# Reading the interface between a minibinder and a chemotaxis protein

The target was a chemotaxis signal transduction protein from Petrotogaceae, or possibly one domain of it.

Target sequence: MSSEIKIVTFTLGKEKFGLDIMNVDAVIEYEDTTKLPNTSDYFEGIINYRDEEVLPIINLRKKFKLPDFENKSHAKVIVVKIGDKKVGIMVDDVKNVRSINSSLIEEKPNIGGLRGAKFISGIARLDEGMLIILDIDKLISEEDKIEINEMVNS

Its binding site included a nonpolar patch formed by F17, F64, F119, I120 and I132, along with the stretch from P109 to A117. Charged residues such as K63, K65 and E106 also belonged to the site, as did an acidic helix carrying E143, D144 and E150. The binder, a 91-residue minibinder, met this surface with its second and third helices.

Starting binder sequence: QNVLEIVQDLLKKLEKAVKKRDARAAWGFHERIHKRVLFAIIAFYATGNDDPELIKGLGEVEDKAEVLFQQAWKIYDEQMAARGIKTGRNN

All structures and binding effects here were computed predictions, and experiments might show something different. Each trial made one change to the baseline, meaning the best binder up to that point.

## Helix 2 along the nonpolar patch and its borders

In trial 1, L38M strengthened predicted binding to the target. The leucine, midway along binder helix 2, had rested against target F64, F119 and I120. Methionine kept those partners and also reached target G116, while binder I42 lost touch with target F17. Both side chains are nonpolar, but methionine is unbranched and more flexible, which may have let it settle more comfortably among the aromatic rings. L38M entered the baseline.

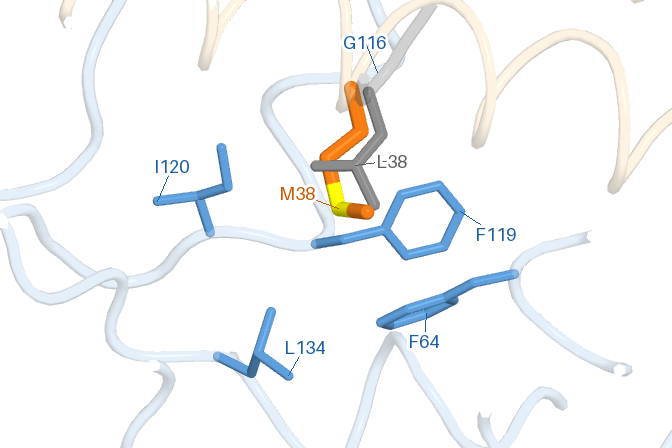
L38M is shown with the old side chain in gray, the new one in orange, and target F64, G116, F119, I120 and L134 in blue. Each close-up shows one of several predicted models, with close polar atoms joined by dashes; some don't hold up in repeat predictions, and the text doesn't count them.

With F39E swapped in for trial 2, the design ended up a far weaker binder in the prediction. The phenylalanine had lain against target F17 and F64. The variant could not be placed reliably on the target, so its contacts were unknown. A carboxylate is costly to strip of water, and putting one beside those rings plausibly carried that cost. The baseline kept F39.

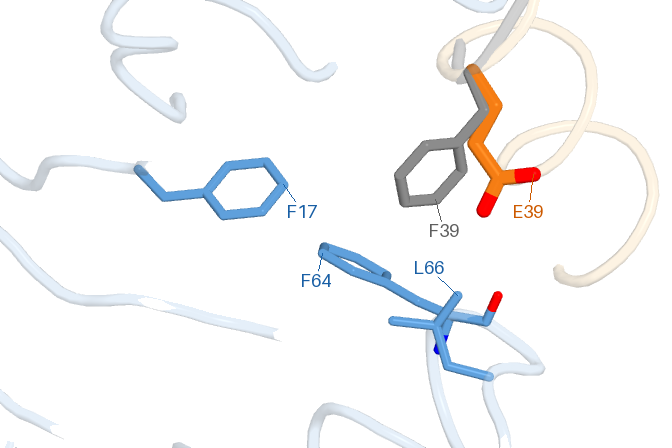
F39E is overlaid on the baseline's pose beside target F17, F64 and L66.

Taken alone, W27Y in trial 3 was expected to make binding far less tight than the baseline's. The tryptophan, early in helix 2, had covered E143 and I146 on the target's acidic helix. No dependable model of the new complex emerged. Tyrosine is also aromatic, but its smaller ring may have supplied too little nonpolar surface. The change was dropped.

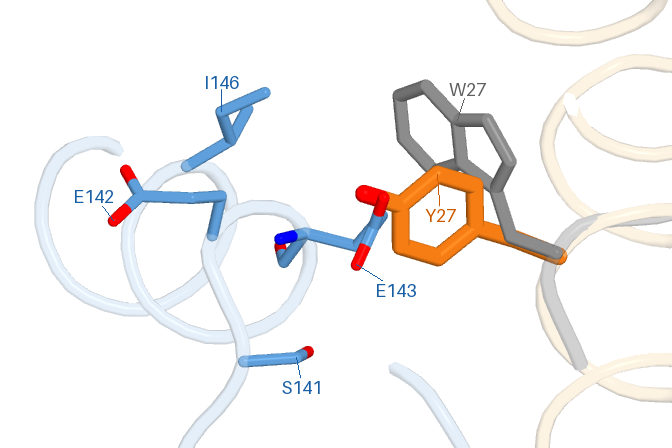
W27Y is overlaid on the baseline's pose beside target E142, E143 and I146.

Following E31R in trial 4, the binder was predicted to bind far more weakly. The helix 2 glutamate had formed a salt bridge with target K63 while sitting near the like charge of target D144. Arginine left the binding geometry uncertain. Reversing the charge probably turned attraction to K63 into repulsion, outweighing any relief near D144, though the added bulk could also have mattered. E31 stayed.

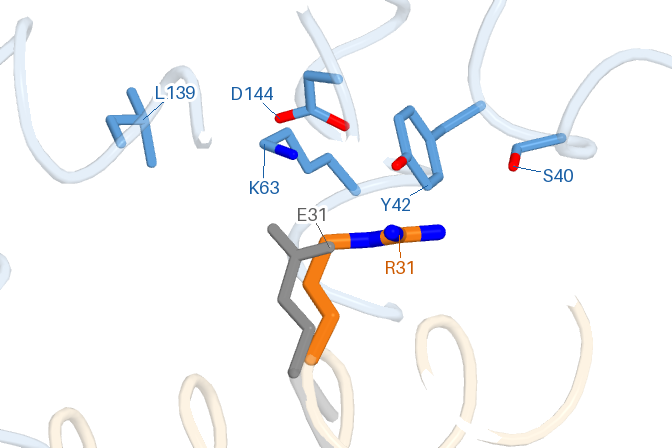
E31R is overlaid on the baseline's pose near target Y42, K63, L139 and D144.

Introducing H34L in trial 5 increased the binder's computed affinity. The histidine, in helix 2, had touched target R115 and F119. Leucine touched only F119, and binder M38 lost its contact with target G116. A design can therefore improve while losing contacts, in this case perhaps because a wholly nonpolar side chain suited the F119 ring better than polar histidine did. H34L joined L38M in the baseline.

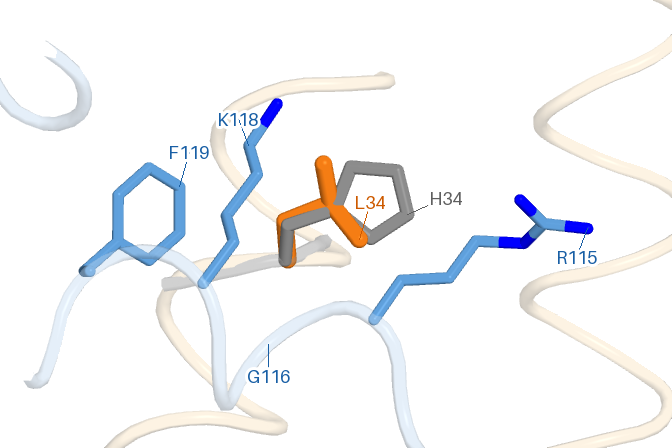
H34L is shown with target R115, G116, K118 and F119.

Trial 6 evaluated R32E, and the predicted effect on binding was neutral. The helix 2 arginine had leaned on target K65, bringing positive charges together. Glutamate kept the contact and made it a salt bridge, and binder F39 picked up target L66. These apparent gains did not explain the flat result, although ion pairs exposed to water often contribute little. The change was not carried forward.

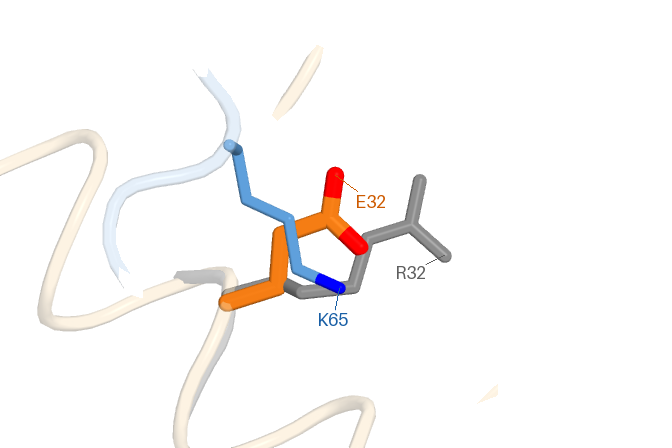
R32E is shown beside target K65.

## Helices 2 and 3 around target R115 and the strands

In trial 7, E62I greatly weakened modelled binding. From binder helix 3, the glutamate had lain against target L114 and R115 and hydrogen-bonded to the backbone of R115 and G116. The variant had no trustworthy bound arrangement. An isoleucine side chain cannot accept hydrogen bonds, so it likely left those backbone groups without a partner. The baseline retained E62.

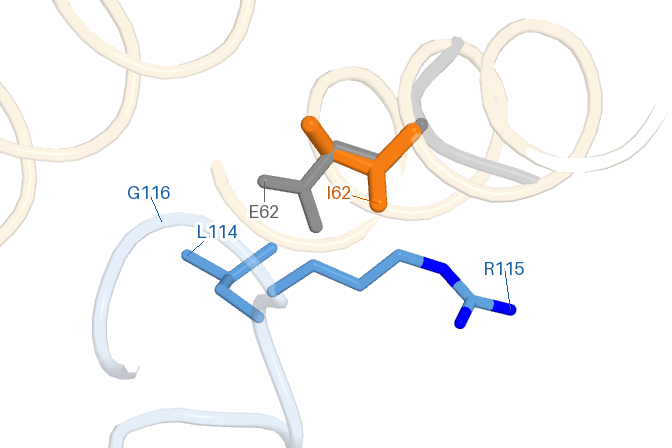
E62I is overlaid on the baseline's pose beside target L114, R115 and G116.

Swapping in I42Y for trial 8 gave a weaker predicted binder. The helix 2 isoleucine had nestled against target I120 and I132. Tyrosine kept I132, traded I120 for target M130 and hydrogen-bonded to target E15. Elsewhere, binder L34 and I41 gained contacts with target K118 and I120, respectively. The added contacts did not account for the decline, but the long, polar-tipped ring may have fitted less well than compact isoleucine. The change was set aside.

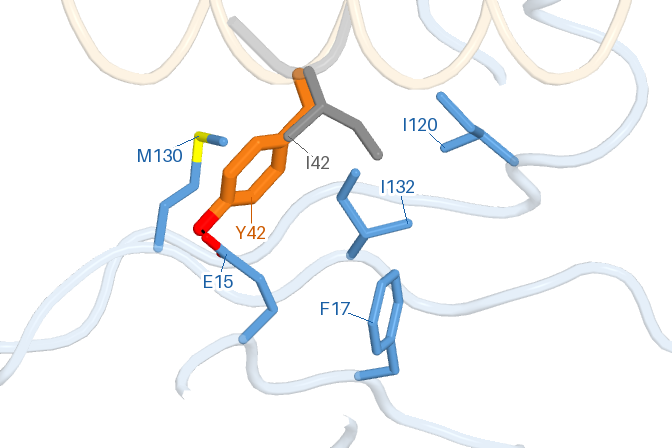
I42Y is shown with target E15, F17, I120, M130 and I132.

On its own, the Y45F variant of trial 9 was expected to bind about as tightly as the baseline. The tyrosine, late in helix 2, had contacted target E106, P109, I111, I123 and M130. Phenylalanine lost M130 and a hydrogen bond to E106, but preserved the other packing and a backbone hydrogen bond with target R125. This suggested that the hydroxyl added little. Y45 remained.

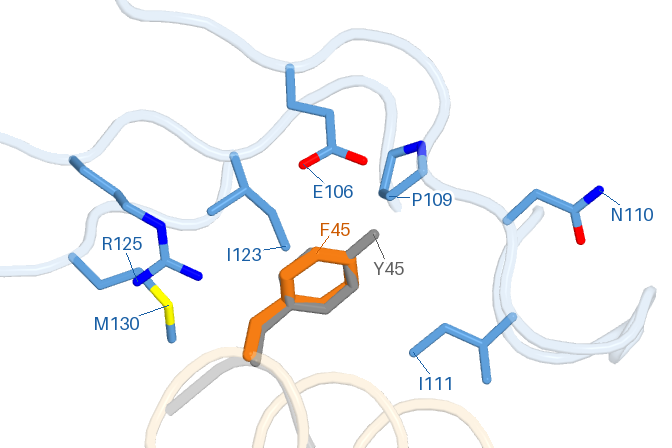
Y45F is shown with target E106, P109, I111, I123, R125 and M130.

## The middle of helix 2 opposite target F64

After M38I in trial 10, the binder bound far more weakly in the model. Like methionine, isoleucine contacted target F64, F119 and I120. Elsewhere, binder I55 lost target L114, binder E31 packed against target K63, and binder L10 and K13 approached target K65, the lysine bringing a like charge. The unchanged partners at position 38 offered no explanation. Branching next to the backbone may have made isoleucine fit awkwardly and shifted the binder. M38 was kept.

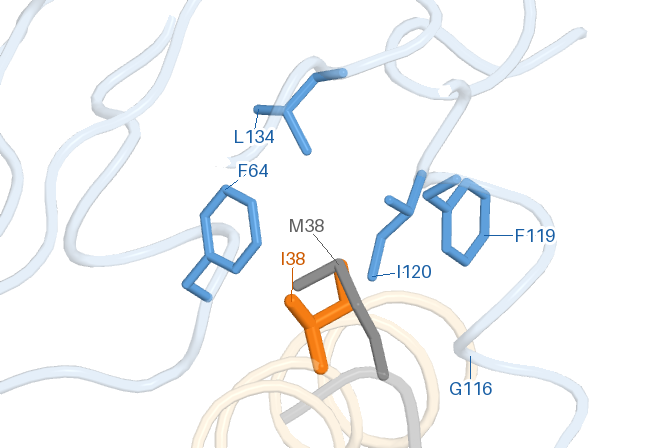
M38I is shown with target F64, G116, F119, I120 and L134.

Introducing F39R in trial 11 left predicted affinity about the same. Arginine gave up the ring's contacts with target F17 and F64 and hydrogen-bonded to the backbone of target K65. Binder I42 regained target F17, binder K35 met target K63, and binder E31 no longer lay close to target D144. The ring thus seemed replaceable, and the earlier F39E result more likely reflected glutamate's negative charge or shorter reach. The baseline did not change.

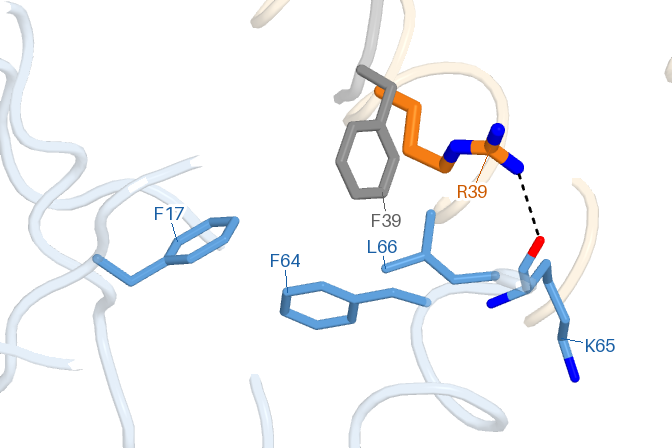
F39R is shown with target F17, F64, K65 and L66.

## The target's acidic helix

Trial 12 assessed W27R, and the prediction for binding was unfavorable. Arginine still touched target E143, but formed no salt bridge and lost tryptophan's contact with target I146. Binder R24 also lost its salt bridge to target E150, while target E143 lost its packing with binder F69 and its hydrogen bond with binder W73. Together with W27Y, this suggested that the broad tryptophan ring steadied this end of the interface. W27 stayed.

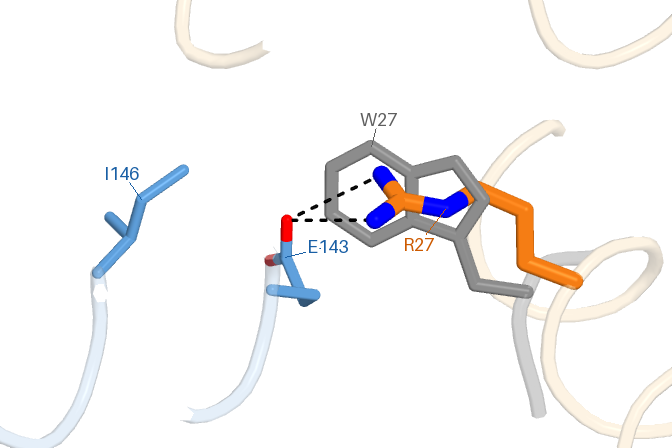
W27R is shown with target E143 and I146.

In trial 13, F69H left computed binding essentially unchanged. The helix 3 phenylalanine had rested on target E143, and histidine hydrogen-bonded to that residue instead. Glutamate offers both a short nonpolar stem and a polar tip, so the interactions may have been of similar worth. The change was not adopted.

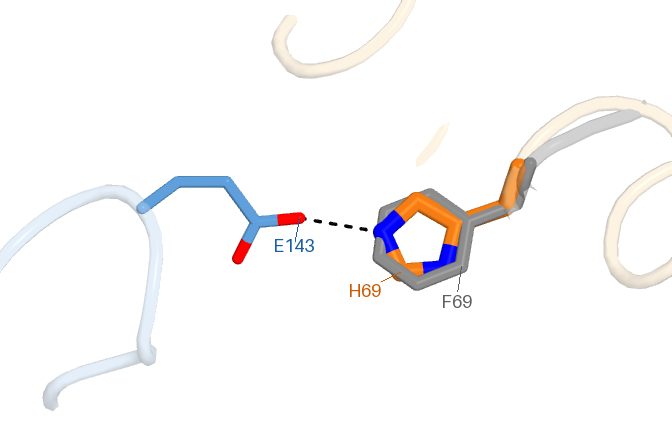
F69H is shown beside target E143.

## The surface around target F119 and I120

With M38R swapped in for trial 14, the design became a far weaker predicted binder. Methionine had sat among target F64, F119 and I120, whereas the arginine variant found no convincing placement. Burying a charge among those nonpolar side chains was probably too costly. The change was discarded.

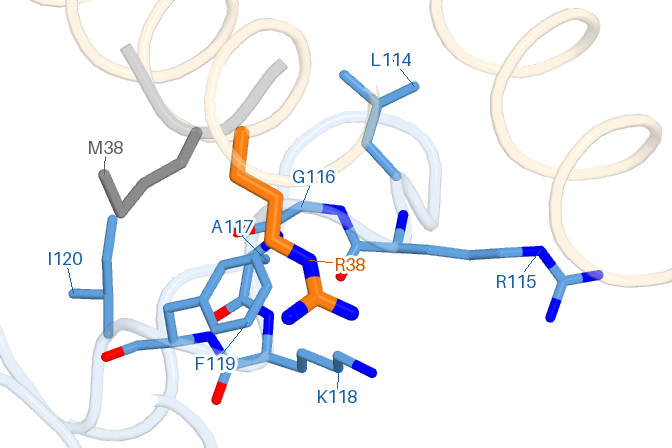
M38R is overlaid on the baseline's pose beside target residues L114 through I120.

Taken alone, the M38Y variant of trial 15 was expected to bind far less tightly than the baseline. Its position on the target was too uncertain to show what replaced methionine's contacts with target F64, F119 and I120. A rigid ring with a hydroxyl may have been too bulky or too polar. Across all the residues tried here, the likeliest reading was that the space suited a slim, flexible, nonpolar chain. The baseline kept M38.

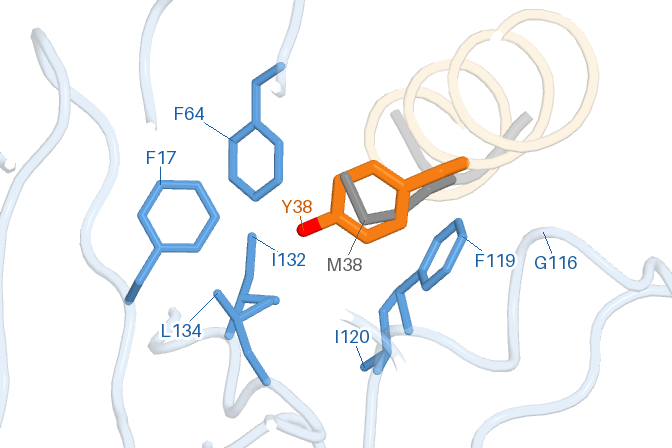
M38Y is shown with target F17, F64, F119, I120, I132 and L134.

## The interface as a whole

The best design overall was L38M/H34L. It was predicted to bind far better than the starting binder, and its interface was modelled with confidence.

Final binder sequence: QNVLEIVQDLLKKLEKAVKKRDARAAWGFHERILKRVMFAIIAFYATGNDDPELIKGLGEVEDKAEVLFQQAWKIYDEQMAARGIKTGRNN

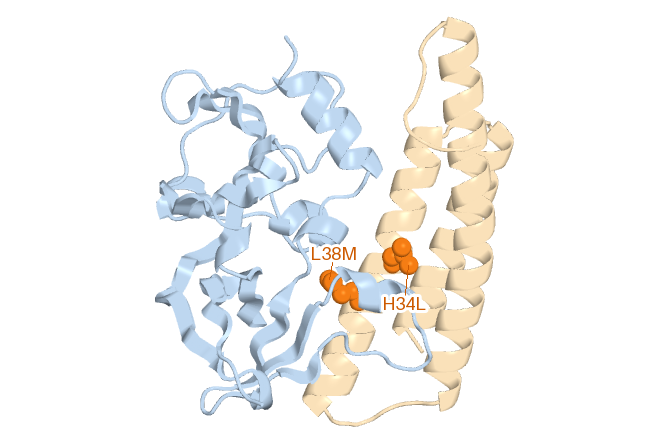
The final complex is shown with the target in pale blue, the binder in pale orange, and the L38M/H34L side chains as orange spheres.

Against the target's nonpolar patch, the predictions favored methionine at binder position 38, leucine over histidine at 34, and compact isoleucine over tyrosine at 42. Around that center, they favored tryptophan at 27 against target I146, glutamate at 31 paired with target K63, and glutamate at 62 to meet the backbone of target R115 and G116. They allowed more freedom elsewhere on the binder: arginine or glutamate at 32, phenylalanine or arginine at 39, tyrosine or phenylalanine at 45, and phenylalanine or histidine at 69.

The predictions argued against branched, charged or aromatic side chains at binder position 38, tyrosine or arginine at 27, a reversed charge at 31, glutamate at 39, and a nonpolar replacement at 62. On this target they rewarded a well-fitted nonpolar center with its existing polar anchors intact, and none of the changes that added a hydrogen bond or salt bridge improved on the baseline.